The target is guanosine-3',5'-bis(diphosphate) 3'-pyrophosphohydrolase / GTP pyrophosphokinase, (p)ppGpp synthetase II, from Alphaproteobacteria.

Target sequence: MTHHDTLRRITEAFDFAAKVHSGQTRKGHAAEPYVNHVADVAARLARSPHATETTVIAAILHDTVEDTDHSIEEIAARFGAEVAAYVAEVTDDSTLDRAEQRRRQVEDAAHKSDGAKRIKLADKASNLTALAESPPHFWDIGRKRDYLAWARAVAEGLRGVDPVLERDFDEAAQRAEKALGL

Starting minibinder: SVLEEFKKKLKEIPKDSEDLYIELRMLLIEFFKEYAKAVLKYKDKPEYKEKLQEMLDDLKELRDAIEKIKFS

The two are predicted to dock like this:
Amino acid sequence: MTHHDTLRRITEAFDFAAKVHSGQTRKGHAAEPYVNHVADVAARLARSPHATETTVIAAILHDTVEDTDHSIEEIAARFGAEVAAYVAEVTDDSTLDRAEQRRRQVEDAAHKSDGAKRIKLADKASNLTALAESPPHFWDIGRKRDYLAWARAVAEGLRGVDPVLERDFDEAAQRAEKALGL
Amino acid sequence: SVLEEFKKKLKEIPKDSEDLYIELRMLLIEFFKEYAKAVLKYKDKPEYKEKLQEMLDDLKELRDAIEKIKFS
């Protein structure tokens, strides 16, 4: 893959993600468009010296399947099997309820590929930054603190893969901890 | 703008291929972040479609510029 091809494919991934997430909003005080989250995750991932074409593209695309009309097979056809495999690793099983999905994220974290672990570190850092700055409107303090504890539990399985992204996660967790009075 | 910074970076000589690639990759990600900010800024405003189309036109310019890059 040439540098031309990589840059071109990143623009294609951005275009696809922007179209998929058009009109979606995050559940938070600001009601931010969902594309803001995926843009932040991609930016965090791209700071890693281990960022590759396929992990950057997968980070841009990481939520394009979950709760959408799009499939892993479509991602594979558009962006290749390696990108699709990363997106699959970071997409919850929609047949499980939310509690089981969250439990599986903790249990499965240590078994993810290195690329998926990097994407998940960036994803959780973005989510904790949002928790600190634009928390969901209807969450009480206990629920917010439970989310922080859960995100830390997931991140424990991701340790050892990327010091840059781990530090970014830790800084985001510290900001959330302070915002929650801990 | 990020598009103007991207074009400016392409005019610098000489270019180290790997360093240029890394810088351009970061600028594309910054463009994505600016697009996301524009979505938020113009949400529910009458100029929404026009402003987002301007950003998509900028993305097309970025793609055209990428195809013309000469990496050594």

All structures and changes in binding are computational predictions, unconfirmed by measurement.

## Step 1: L40K and I69V

Binder L40 rests against target E32 and P33, while the backbone of I69 hydrogen-bonds to target H4. The predicted effect of mutating both is positive, and the variant becomes the current lead. K40 forms a salt bridge with E32, and V69 keeps the backbone bond. The new charge pair plausibly helps, although neither mutation is tested alone.

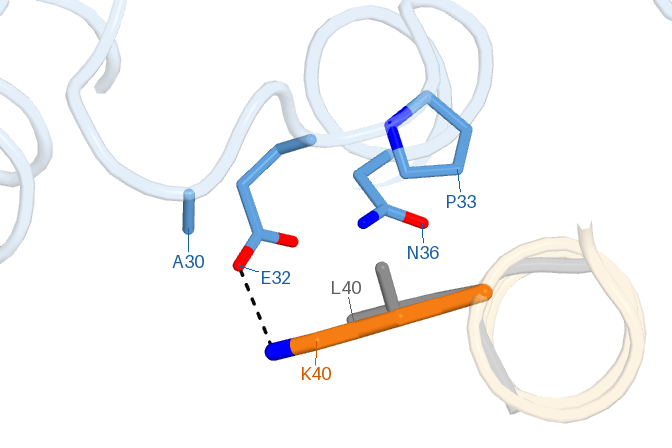
L40K near target E32, P33 and N36, with the old side chain gray, the new one orange and target residues blue. In every panel, a dashed line is a polar contact in that particular model; the text goes by what most predictions agree on, which may be fewer bonds.

## Step 2: Y21S and L24I

Binder Y21 lies against target H3, T6 and L7, and L24 also touches L7. The variant underperforms the current lead badly in silico and cannot be placed reliably on the target. Serine removes a broad aromatic surface and isoleucine branches closer to the backbone, so either could spoil the fit around L7.

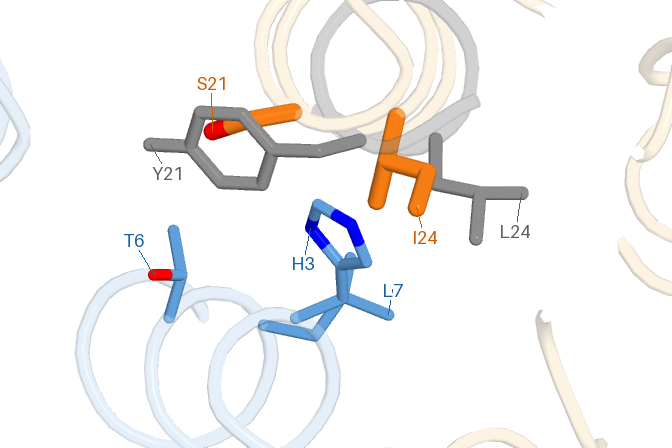
Y21S and L24I beside target H3, T6 and L7.

## Step 3: F31M and V69H

Binder F31 contacts target F14, and V69 makes the backbone bond to target H4. Predicted affinity is much lower than the current lead's, and the binding mode is uncertain. Losing the ring beside F14 may matter, or histidine may fit poorly near H4.

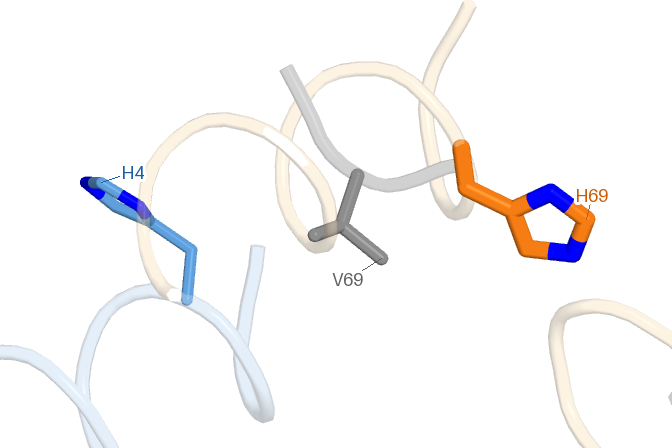
V69H next to target H4.

## Step 4: Y21K and Y35F

These mutations replace the binder tyrosines that cover target H3, T6 and L7 (Y21) and target F14, A18 and V35 (Y35). The predicted effect is strongly negative, and no dependable complex emerges. Y35F removes only a hydroxyl, so suspicion falls more on the loss of the Y21 ring, shared with step 2.

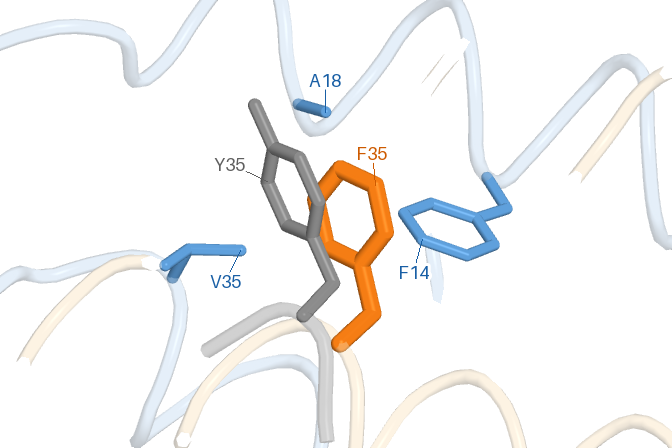
Y35F near target F14, A18 and V35, with the variant overlaid on the earlier design's pose.

## Step 5: K33P and L56H

Binder K33 touches target A39 and sits near the like-charged target R47, while L56 grazes target D15. In silico, the variant greatly underperforms the current lead, and its placement is unresolved. Proline lacks the amide hydrogen needed within a helix and probably distorts binder helix 2, outweighing any relief of charge repulsion.

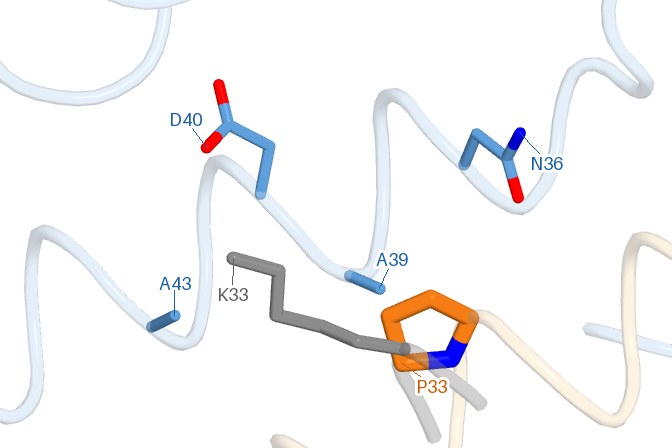
K33P facing target N36, A39, D40 and A43.

## Step 6: L24V and K40R

Binder L24 contacts target L7, and K40 pairs with target E32. Predicted affinity is far lower after the two substitutions, with no trustworthy pose. Arginine preserves the charge, which makes L24V the likelier cause: like isoleucine in step 2, valine is beta-branched and less suited to a helix than leucine.

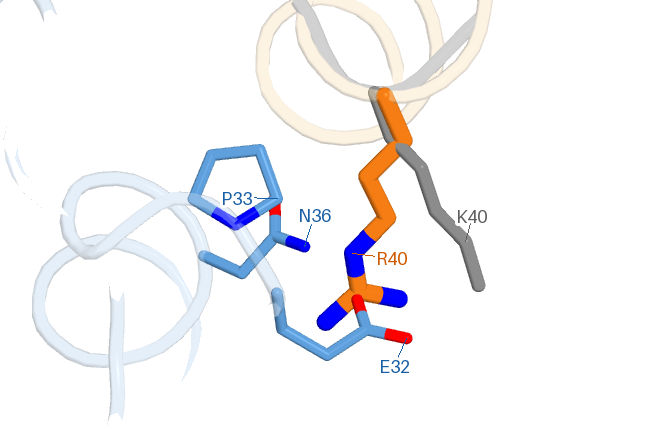
K40R near target E32, P33 and N36, with the variant overlaid on the earlier design's pose.

## Step 7: I22Y and F32M

Binder I22 has no persistent target contact, whereas F32 nestles among target F14, V35, V38, A39 and I60. This variant outperforms the current lead in silico and replaces it. M32 retains F14, A39 and I60, and Y22 stays off the interface. Flexible methionine may suit this hydrophobic site better than a rigid ring, though Y22 could contribute indirectly.

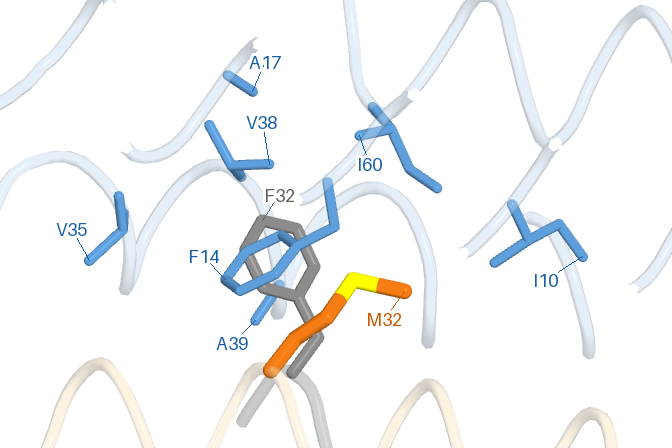
F32M among target residues including F14, V35, V38, A39 and I60.

## Step 8: R25M and L59Y

Binder R25 leans on target I10, and L59 meets target T11, F14 and D15. Relative to the current lead, the predicted effect is large and negative. M25 still touches I10, and Y59 keeps T11 and F14 but loses D15. Elsewhere, binder E18 loses its hydrogen bond to target H3, and binder L28 parts from I10 and T11. Tyrosine may be too bulky here, or arginine's polar tip may be missed.

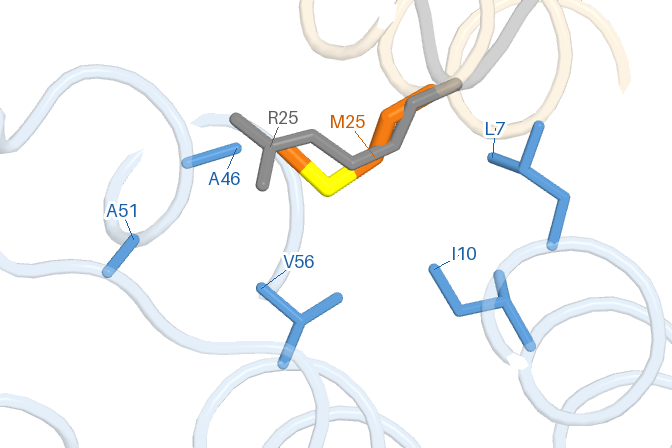
R25M near target L7, I10, A46 and V56.

## Step 9: R25T and F71L

Binder R25 contacts target I10, while F71 covers target H3, H4 and L7. Predicted affinity is lower than for the current lead. T25 only brushes L7 and I10, and L71 retains just H4. Both smaller side chains appear to cover less of this end of the target helix.

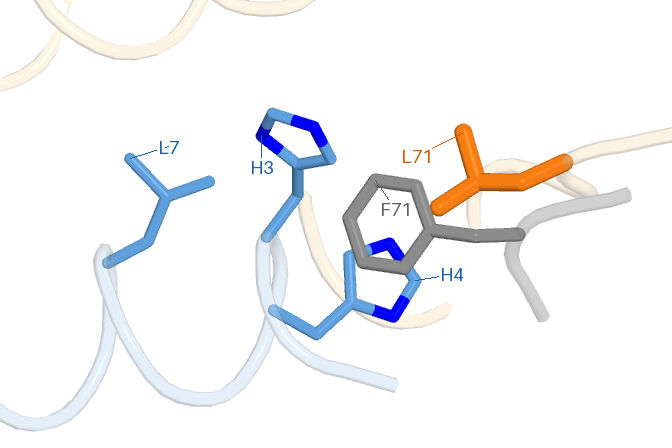
F71L beside target H3, H4 and L7.

## Step 10: V39A and E67S

Binder V39 sits against target P33, and E67 forms a salt bridge with target R8. The pair has a positive predicted effect and is carried forward. A39 still reaches P33, while S67 gives up the bridge and lightly touches target H4. These contacts do not explain the gain, but they suggest that the R8 bridge is dispensable.

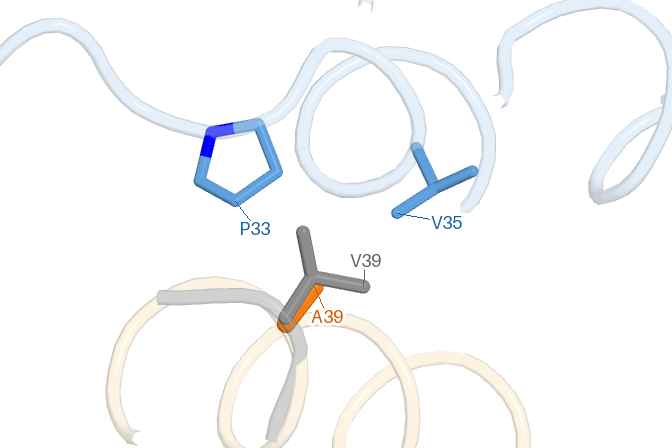
V39A near target P33 and V35.

## Step 11: F6H and S72N

Neither binder F6, in helix 1, nor the terminal S72 contacts the target consistently. The variant underperforms the current lead in silico. The new residues also make no steady contact, so the effect is probably indirect; a polar histidine might weaken the binder's own packing.

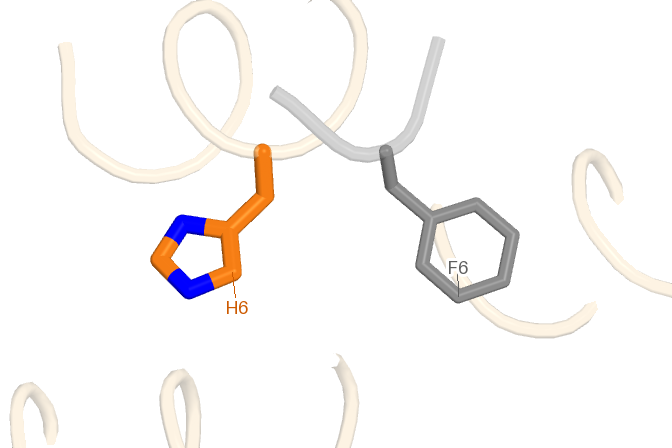
F6H, with the old binder overlaid on the new pose and no target residue near enough to draw.

## Step 12: L56W and I66H

In the current lead, binder L56 touches target K19, and I66 lies against target H4 and L7. With both mutations, predicted affinity is much lower and the pose is ambiguous. Histidine may be too polar beside L7. Position 56 may also tolerate rings poorly, as histidine there accompanies the loss in step 5.

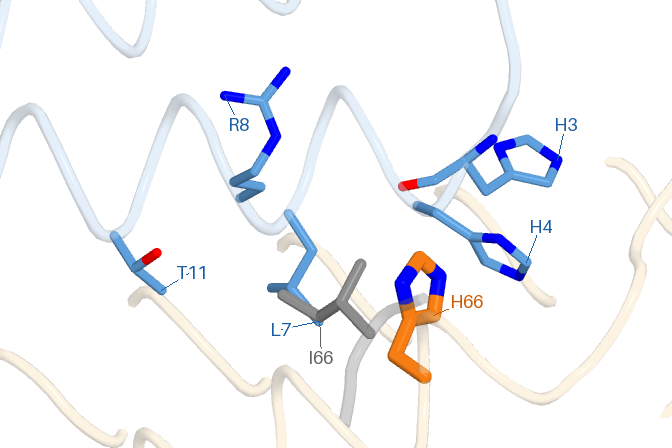
I66H near target H4, L7, R8 and T11.

## Step 13: M32F and A39W

Binder M32 contacts target F14, A39 and I60, and the binder's own A39 meets target P33. The predicted effect is sharply negative, leaving no credible docked arrangement. Earlier leads accommodate F32, so the more probable cause is tryptophan crowding P33, where alanine and valine both fit.

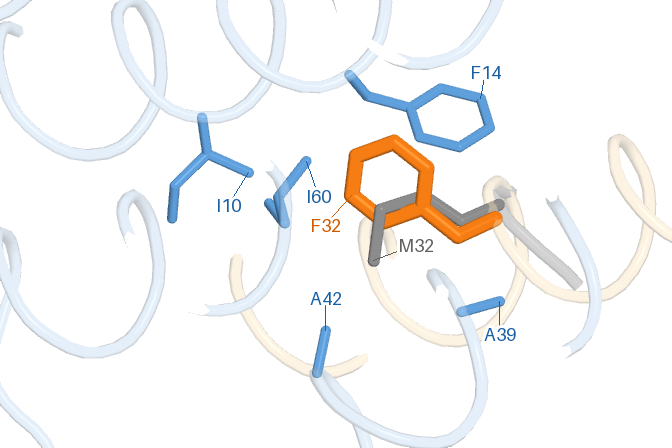
M32F near target F14, A39 and I60, with the variant overlaid on the earlier design's pose.

## Step 14: E30D and R63Q

Binder E30 has no lasting target contact, and R63 lies along target R8, T11 and E12. Predicted affinity is higher, making this variant the current lead. D30 remains off the interface, while Q63 contacts L7, R8 and T11. Binder R25 gains target L7, and L56 gains target F14 and A18. Neutral glutamine may sit more comfortably beside positive R8, although its effect is not isolated. The E18 and L28 contacts lost in step 8 disappear here too, so they seem inessential.

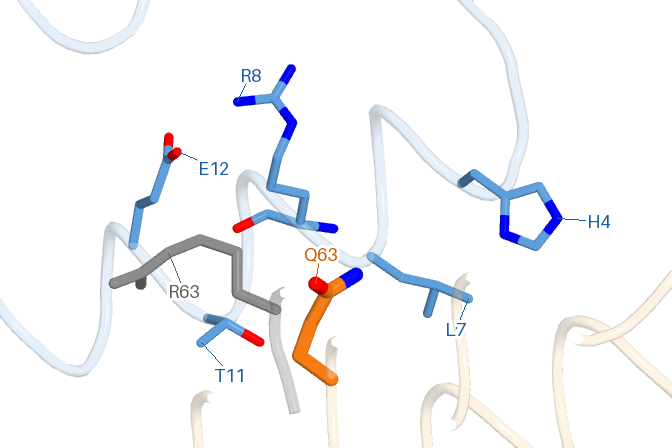
R63Q beside target L7, R8, T11 and E12.

## Step 15: I29L and K60F

Binder I29 rests on target A42 and A43, while K60 forms a salt bridge with target D15 near the like-charged K19. The variant underperforms the current lead by a wide margin in silico, and its orientation is uncertain. Phenylalanine cannot pair with D15, and leucine may fit the alanine surface less well.

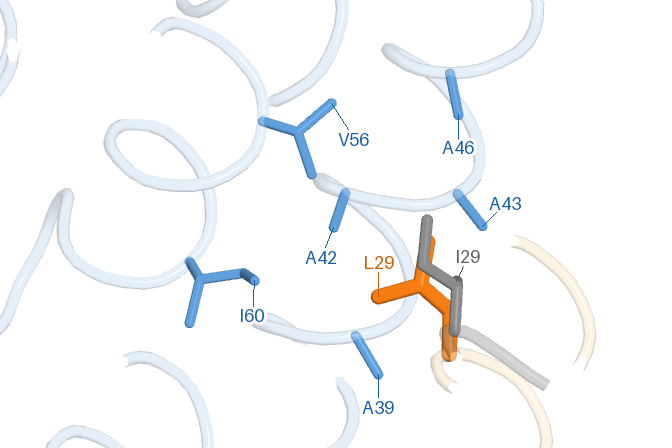
I29L near target A39, A42, A43 and A46.

## What the target wants

The best design is that of step 14, carrying I22Y, E30D, F32M, V39A, L40K, R63Q, E67S and I69V. Its interface is modelled with confidence, and its predicted affinity is much higher than the starting design's.

Final sequence: SVLEEFKKKLKEIPKDSEDLYYELRMLLIDFMKEYAKAAKKYKDKPEYKEKLQEMLDDLKELQDAISKVKFS

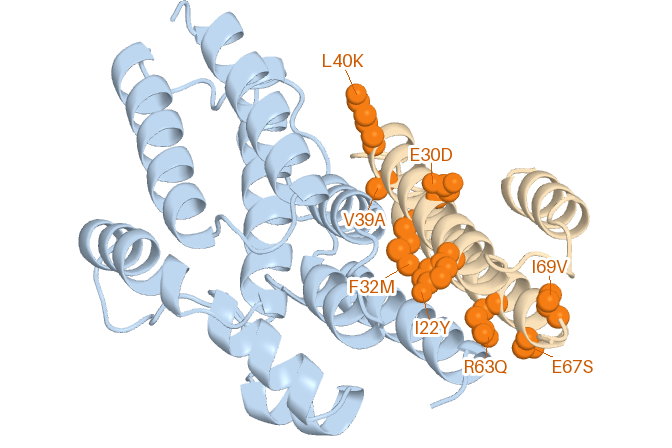
The final complex, with the target pale blue, the binder pale orange and side chains that differ from the start as orange spheres.

Because mutations come in pairs, individual preferences are inferences. The predictions favor a largely hydrophobic interface built on binder helices 2 and 3. Near target H3, H4 and L7, they favor aromatic Y21 and F71, leucine at 24 and nonpolar I66. Around target F14, they favor flexible M32 with Y35, L56 and L59, and against target A42 and A43 they favor I29.

The preferred polar partners are binder K40 for target E32, K60 for target D15, neutral Q63 beside target R8, and R25, which in the final model hydrogen-bonds to the backbone of target A46. Position 39 does best kept small against target P33. The changes to avoid, by these predictions, are proline within helix 2, beta-branching at 24, rings at 39, 56, 59 or 60, and removal of the aromatic residues at 21, 31, 71 or even the non-contacting position 6.